# Reading a nanobody interface with a cupin family protein

The starting design is a 118-residue nanobody (VHH) that sits with all three of its binding loops, CDR1 to CDR3, against a quercetin dioxygenase-like cupin family protein from Actinomycetes.

Target sequence: MRVTETPNAVMTTYASPTQGSQELSVWRVEMKATAQGPVHVVDSEQVWTGLSGHARISLGTEELELKAGEALVLPAGVERQVTATEDFTAVVSGYGHAKVSVPGEDTDRGTPPWIS

Starting nanobody: QVQLQESGGGLVQAGGSLRLSCTTSGFTFSDLLLSWFRQAPGEEREFVGRIGYSGSLTRYADSVKGRFTISRDNAKNTFYLQMNSLKTEDTAVYYCAAVRYFSSKEYWGQGTQVTVSS

The predicted pose of the binder on its target:
């Protein structure tokens, strides 16, 4: 397993292309209560499966909630922002070569290190 | 975009203390994961420590644990490396390095020399 620290979360990569997969990456997200990630866009689909706690996910113009035992599909091309309302953990499954963009920037930021 | 400037290096006697600063500019301070590295002449660059986001993990190399402390000042967009109980083997050029969220691209400062005399 590979661990990546970010400003708002700890990411644990279970599987990815650099670890032998062809298409998919699977990682765990851990966020402390009140942590908030940046608004971003992913060029491919992700499935977020809640393990513990509770998060609020802004997705386009919608506000969604994710808690333990539930899953959400986050489609490609839609702005999202994740906020932990409690200490929150989830497993995320997505494309191993996903590109991430931040609104207002002309170029994407590439494939995040916890995905590749 | 992101600019990193180290300062605070100098000559110090063994057993002494020194505080290094890494001032960041250009992008949102919270968008950066910051690390300290050092390089002695003829050696490879060595990880010293890393600070996580707001109350999250801070990690140190075994060789500096208990002696070095990383901290931050949000008002000044500055990270610090407090070095205590300095040893001659801590002599090196110290670098701060940053990575933006979602990216693996590294930004590096130019380094500041720390010399510990016996």
């Amino acid at each position: 397993m590979r661990v990546t620290e970010t400003p708002n979360a700890v990411m644990t990569t279970y599987a990815s292309p650099t670890q032998g997969s062809q298409e998919l990456s699977v990682w765990r997200v851990e966020m402390k209560a009140t942590a908030q990630g940046p608004v971003h866009v992913v060029d491919s689909e992700q499935v977020w499966t809640g393990l513990s706690g509770h998060a609020r996910i802004s997705l386009g113009t919608e506000e969604l909630e994710l808690k333990a035992g539930e899953a959400l599909v986050l489609p490609a091309g839609v702005e999202r922002q994740v906020t932990a309302t409690e200490d929150f953990t989830a497993v995320v499954s997505g494309y191993g070569h996903a590109k991430v963009s931040v609104p207002g920037e002309d170029t994407d930021r590439g494939t995040p290190p916890w995905i590749s | 975009q992101v600019q990193l400037q180290e300062s605070g290096g100098g000559l110090v006697q063994a057993g002494g203390s020194l505080r290094l600063s890494c001032t960041t500019s250009g992008f949102t301070f919270s968008d950066l994961l910051l690390s300290w590295f050092r390089q002695a002449p003829g050696e490879e660059r060595e990880f010293v420590g890393r600070i996580g986001y707001s109350g999250s993990l801070t990690r140190y190399a075994d060789s500096v644990k208990g002696r070095f402390t990383i901290s931050r000042d949000n008002a000044k967009n500055t990270f610090y490396l407090q070095m205590n109980s300095l040893k001659t083997e801590d002599t090196a050029v110290y670098y701060c390095a940053a990575v933006r969220y979602f990216s693996s691209k590294e930004y590096w400062g130019q380094g500041t020399q720390v010399t510990v005399s016996s």

Residues are numbered sequentially along each chain, not by an antibody scheme. In the binder's CDR1, Asp31 forms a salt bridge with target Arg109. In CDR2, Tyr53 rests on target Pro7 and Leu57 on target Glu5. In CDR3, Arg100 pairs with target Glu105, while Tyr101 and Phe102 lie against target loops that include Pro38 and Trp114.

All structures and binding effects here are computed estimates that experiments would have to confirm. Each variant makes replacements in the parent, meaning the best binder so far, and is compared with it.

## 1. Position 100

How is binding affected by changing arginine 100 to histidine?

Result: Negatively, in the prediction. Binder Arg100 forms a salt bridge with target Glu105, despite lying near the positive target Arg109. Histidine is shorter and mostly neutral, so it probably cannot keep that bridge, though the variant has no reliable placement. The parent stays.

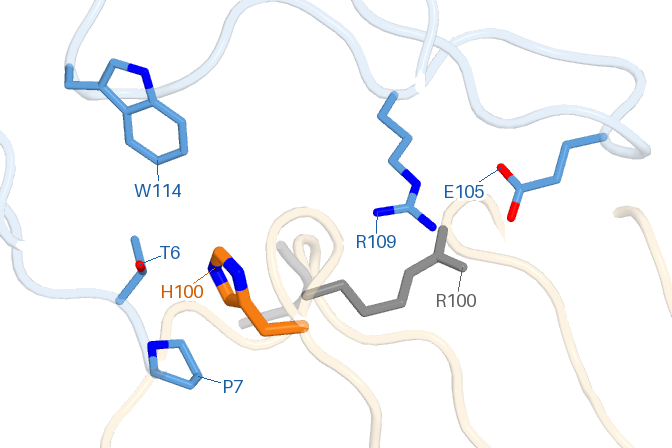
Arginine 100 (gray) to histidine (orange), with target residues including Glu105 and Arg109 in blue. Here and below, any dashes link polar atoms that lie close in one sampled model; the text counts only contacts that most of the models share.

## 2. Positions 53 and 101

True or false: changing both tyrosine 53 and tyrosine 101 to tryptophan alters binding very little.

Result: False; predicted binding deteriorates. In the parent, Tyr53 leans on target Pro7, and Tyr101 hydrogen-bonds to target Thr6 and Asn8. The larger rings may fit poorly, but their contacts are uncertain and neither replacement can be blamed alone. Both are dropped.

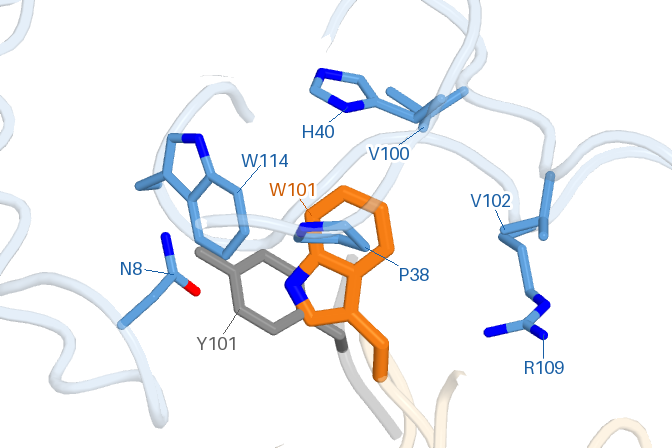
Tyrosine 101 to tryptophan, with target Asn8, Pro38, Arg109 and Trp114.

## 3. Positions 53 and 101

Could tyrosine 53 to tryptophan, with tyrosine 101 to glycine, give the binder a tighter hold?

Result: No, a looser hold is predicted. Glycine removes the binder ring that lies against target Pro7, Pro38 and Trp114, and it may make CDR3 more flexible. No dependable arrangement emerges, and the tryptophan may also contribute. The parent is kept.

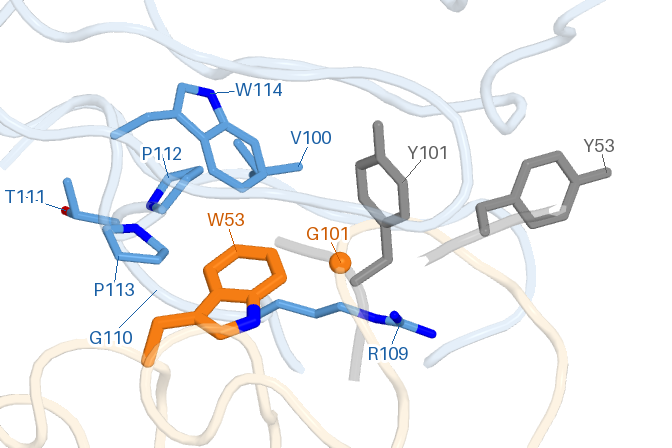
Tyrosine 101 to glycine and tyrosine 53 to tryptophan, with target Val100 and Arg109 through Trp114.

## 4. Position 103

How does binding respond to changing serine 103 to aspartate?

Result: Negatively, as computed. Binder Ser103 only grazes target Arg109 and Pro113. An acid near arginine looks attractive, but a salt bridge needs suitable reach and direction, which the short aspartate may lack. The variant cannot be placed well enough to tell, and serine stays.

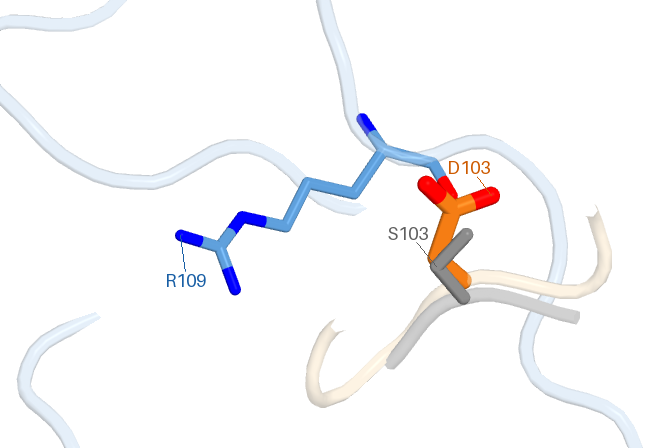
Serine 103 to aspartate, with target Arg109.

## 5. Position 53

True or false: compared with the parent, tyrosine 53 to isoleucine changes binding very little.

Result: False; predicted binding improves greatly. Like tyrosine, binder Ile53 rests against target Pro7, but its backbone now also hydrogen-bonds to that proline's backbone. A smaller side chain plausibly lets the main chains approach while preserving nonpolar contact. This variant becomes the parent.

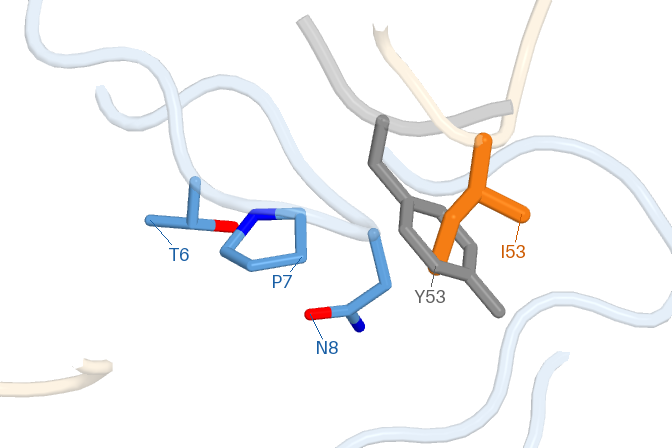
Tyrosine 53 to isoleucine, with target Thr6, Pro7 and Asn8.

## 6. Position 102

Could phenylalanine 102 to tyrosine tighten the binder's hold?

Result: No, the modelled hold is far looser. Binder Phe102 nestles among target Pro38, His40, Val100, Val102, Arg109, Pro112 and Trp114. This largely nonpolar pocket may offer an added hydroxyl neither room nor a partner, although where tyrosine would sit is unresolved. Phenylalanine stays.

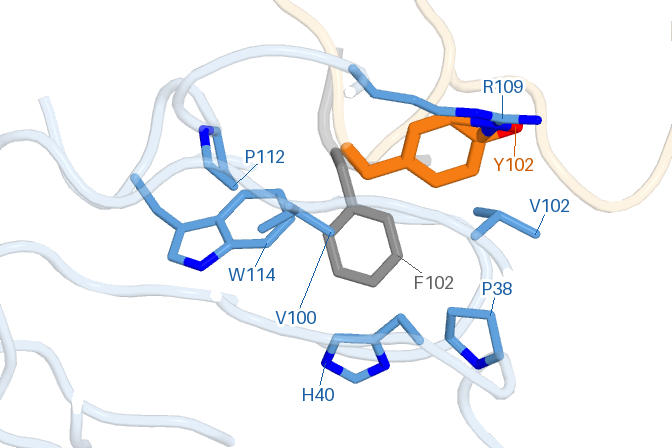
Phenylalanine 102 to tyrosine, with target Pro38, His40, Val100, Val102 and Trp114.

## 7. Positions 57 and 100

How is binding affected by leucine 57 to phenylalanine together with arginine 100 to aspartate?

Result: Very negatively, by prediction. In this parent, Leu57 just brushes target Thr6, Pro7, Ala9 and Val10, while Arg100 pairs with target Glu105 and lies against target Arg109. Aspartate could repel that glutamate, but the new contacts are unknown and the phenylalanine may share responsibility. Neither is kept.

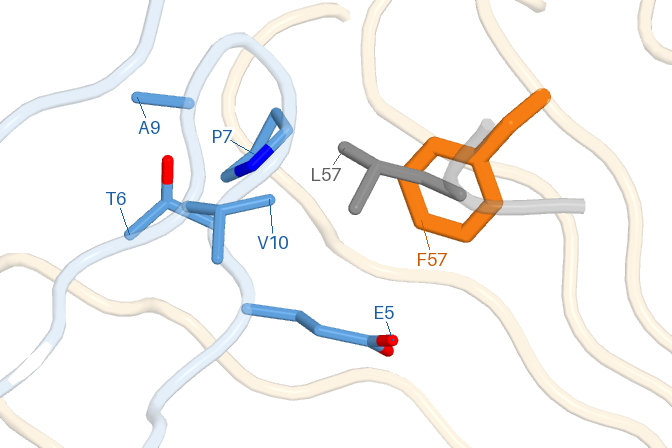
Leucine 57 to phenylalanine, laid onto the parent's pose, with target Glu5, Thr6, Pro7, Ala9 and Val10.

## 8. Position 102

True or false: phenylalanine 102 to methionine makes little difference to binding.

Result: False; computed binding deteriorates sharply. Methionine is nonpolar but lacks the flat, rigid ring that the parent sets among target Pro38, His40 and Trp114. The variant finds no convincing position, which suggests that shape matters here as well as hydrophobicity. The parent remains.

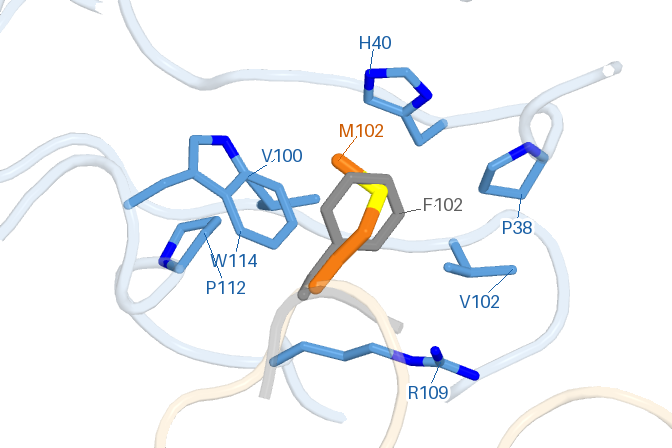
Phenylalanine 102 to methionine, with target Pro38, His40, Pro112 and Trp114.

## 9. Positions 56 and 103

Could serine 56 to aspartate, with serine 103 to tyrosine, give a tighter hold?

Result: No, the predicted hold stays similar. The parent's Ser56 makes only glancing contact with target Lys32, as does its Ser103 with target Pro113. Now Asp56 rests against that lysine without a salt bridge, and Tyr103 against target Arg109. The added contact brings no evident net gain, so neither replacement is adopted.

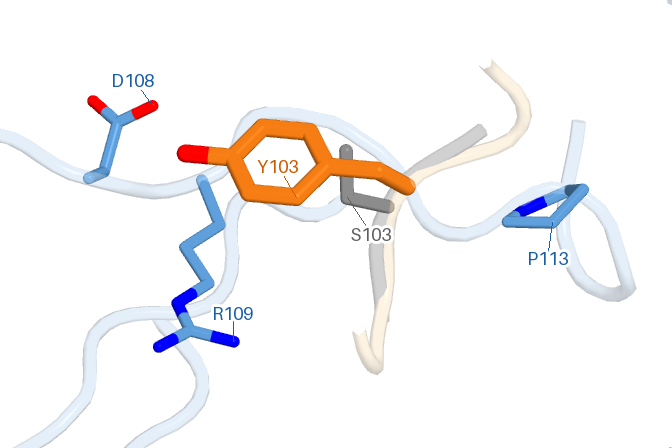
Serine 103 to tyrosine, with target Asp108, Arg109 and Pro113.

## 10. Positions 100 and 102

How is binding affected by arginine 100 to glutamate plus phenylalanine 102 to tryptophan?

Result: Negatively, by a wide computed margin. Glutamate reverses the charge that pairs with target Glu105, and tryptophan may overfill the pocket lined by target Val100 and Val102. Either could be responsible, and there is no trustworthy structure to inspect. Both are discarded.

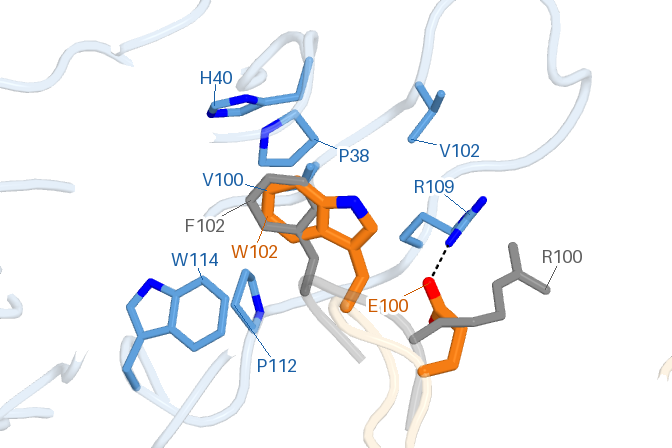
Phenylalanine 102 to tryptophan and arginine 100 to glutamate, with target His40, Val100, Val102 and Trp114.

## 11. Position 100

True or false: arginine 100 to glutamate, on its own, changes binding very little.

Result: False; predicted binding deteriorates severely. An acid might seem to suit the nearby target Arg109, but it gives up the salt bridge to target Glu105. Although the new geometry is uncertain, that bridge appears to outweigh any repulsion between the arginines. Binder Arg100 stays.

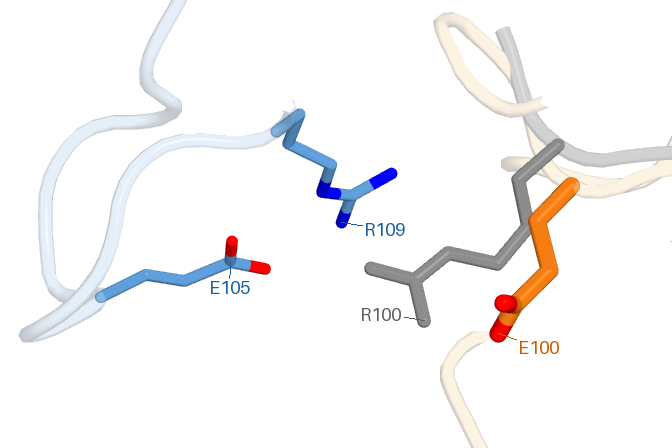
Arginine 100 to glutamate, with target Glu105 and Arg109.

## 12. Position 50

Could arginine 50 to histidine strengthen the binder's hold?

Result: No, a much looser hold is expected. Binder Arg50, in CDR2, forms a salt bridge with Glu5 on a target strand. Histidine probably lacks the length and charge to take over, and how this variant meets the target is unclear. The parent is unchanged.

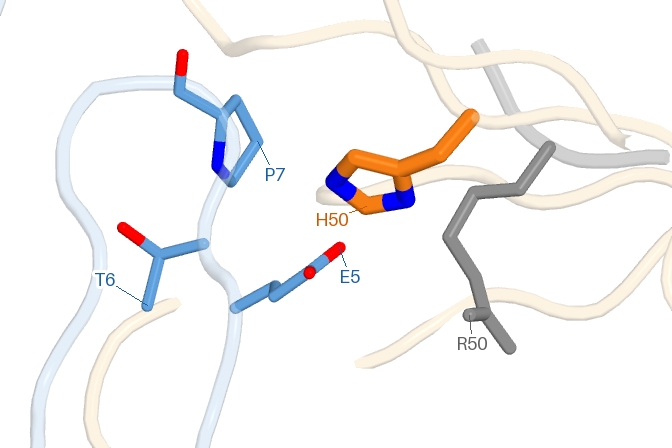
Arginine 50 to histidine, with target Glu5, Thr6 and Pro7.

## 13. Positions 53 and 101

How is binding affected by isoleucine 53 to serine together with tyrosine 101 to glutamine?

Result: Positively, in the prediction. Binder Ser53 keeps the packing and backbone hydrogen bond with target Pro7, and its hydroxyl adds a hydrogen bond to that proline's backbone. Binder Gln101 gives up tyrosine's contacts with target Thr6, Asn8 and Trp114, but still touches target Pro7 and Pro38 and keeps the backbone hydrogen bond to target Arg109.

The serine's new bond may help, but the two effects cannot be separated. Both replacements pass into the new parent.

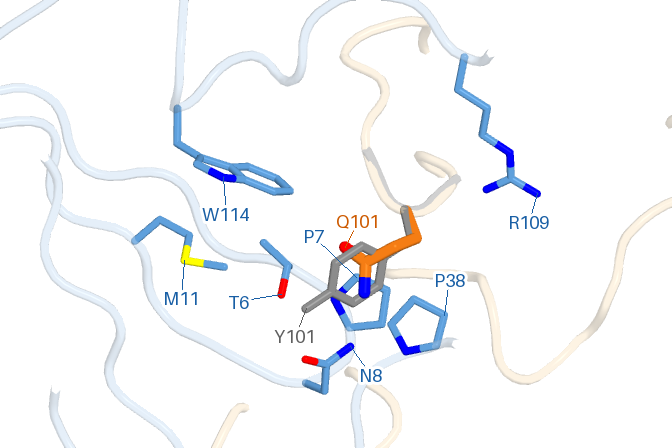
Tyrosine 101 to glutamine, with target Thr6, Pro7, Asn8, Pro38, Arg109 and Trp114.

## 14. Position 103

True or false: compared with the parent, serine 103 to glutamate changes binding very little.

Result: False; modelled binding improves. Where serine hardly reaches target Pro113, binder Glu103 lies along target Arg109 and forms a salt bridge with it. Glutamate's extra length may explain why it fares better than aspartate, although aspartate is tested in a different parent. Glu103 is carried forward.

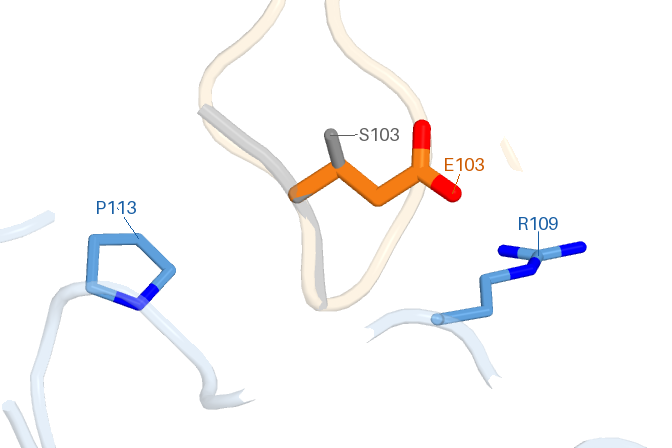
Serine 103 to glutamate, with target Arg109 and Pro113.

## 15. Positions 50 and 104

Could arginine 50 to tyrosine, with serine 104 to lysine, give a tighter hold?

Result: No, the computed hold is far looser. Binder Tyr50 touches target Glu5 but loses the salt bridge, while Lys104 rests on target Pro113 as serine does. The bridge between binder Arg100 and target Glu105 also disappears. Lost charge pairing is a likely cause, though neither replacement is isolated. The parent stays.

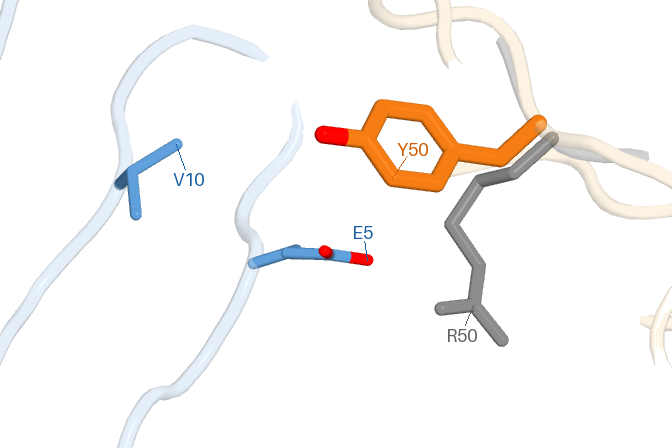
Arginine 50 to tyrosine, with target Glu5 and Val10.

## 16. Position 101

How does binding respond to changing glutamine 101 to valine?

Result: Negatively, as modelled. Like glutamine, binder Val101 touches target Pro7 and Pro38 and makes a backbone hydrogen bond to target Arg109. The contacts therefore do not explain the decline. Glutamine is retained.

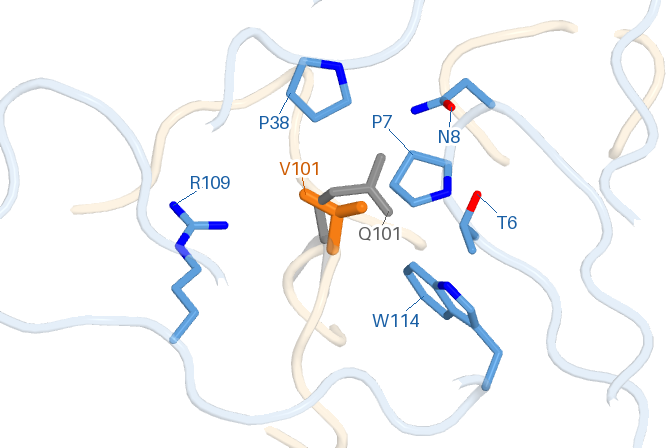
Glutamine 101 to valine, with target Pro7, Pro38 and Arg109.

## 17. Position 101

True or false: glutamine 101 to tryptophan leaves binding much as it is.

Result: False; predicted binding deteriorates. Binder Trp101 keeps glutamine's contacts and also spreads over target Thr6, Asn8, Met11 and Trp114. Touching more of the target does not guarantee improvement, and the contacts reveal no clear cause for the loss. The parent is kept.

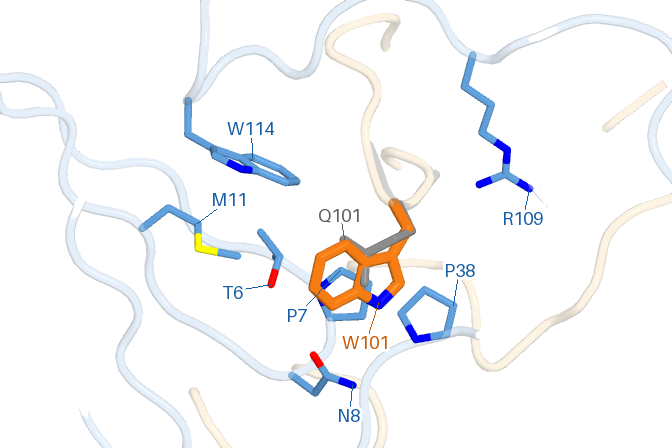
Glutamine 101 to tryptophan, with target Thr6, Asn8, Met11, Pro38 and Trp114.

## The resulting design

Variant 14 is the best overall, with far better predicted binding than the start and a confidently modelled interface. Its net replacements are tyrosine 53 to serine, tyrosine 101 to glutamine and serine 103 to glutamate.

Final nanobody: QVQLQESGGGLVQAGGSLRLSCTTSGFTFSDLLLSWFRQAPGEEREFVGRIGSSGSLTRYADSVKGRFTISRDNAKNTFYLQMNSLKTEDTAVYYCAAVRQFESKEYWGQGTQVTVSS

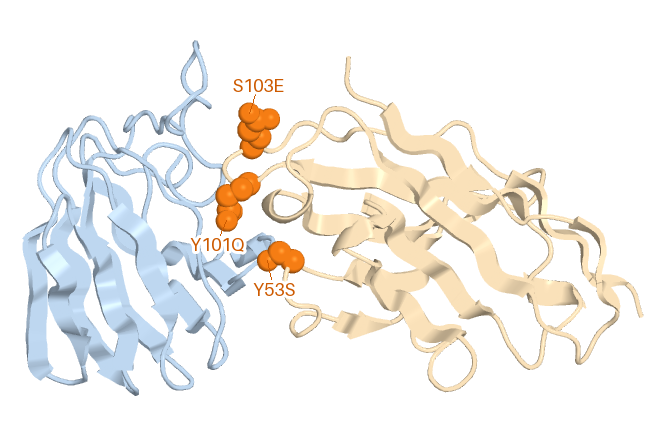
The whole final complex, with the target pale blue, the binder pale orange and side chains that differ from the start as orange spheres.

## What this target wants from a binder

The predictions favor phenylalanine at binder position 102, seated in the largely nonpolar pocket around target Pro38 and Trp114, and supported by long, charged side chains. Binder Arg50 pairs with target Glu5, binder Arg100 with target Glu105, and binder Glu103 with target Arg109. Binder Asp31 and Arg59 also bridge to target Arg109 and Glu5, respectively, though no variant tests them.

At binder position 53, they favor a residue smaller than tyrosine, such as serine or isoleucine, with its backbone bonded to target Pro7. At binder position 101, glutamine does better than valine or tryptophan, but it is never compared with tyrosine in isolation.

The predictions argue against replacing binder Arg50 or Arg100, against even the conservative tyrosine or methionine at 102, and against aspartate at 103, at least in the starting design. They give no support to adding bulk simply to touch more of the target.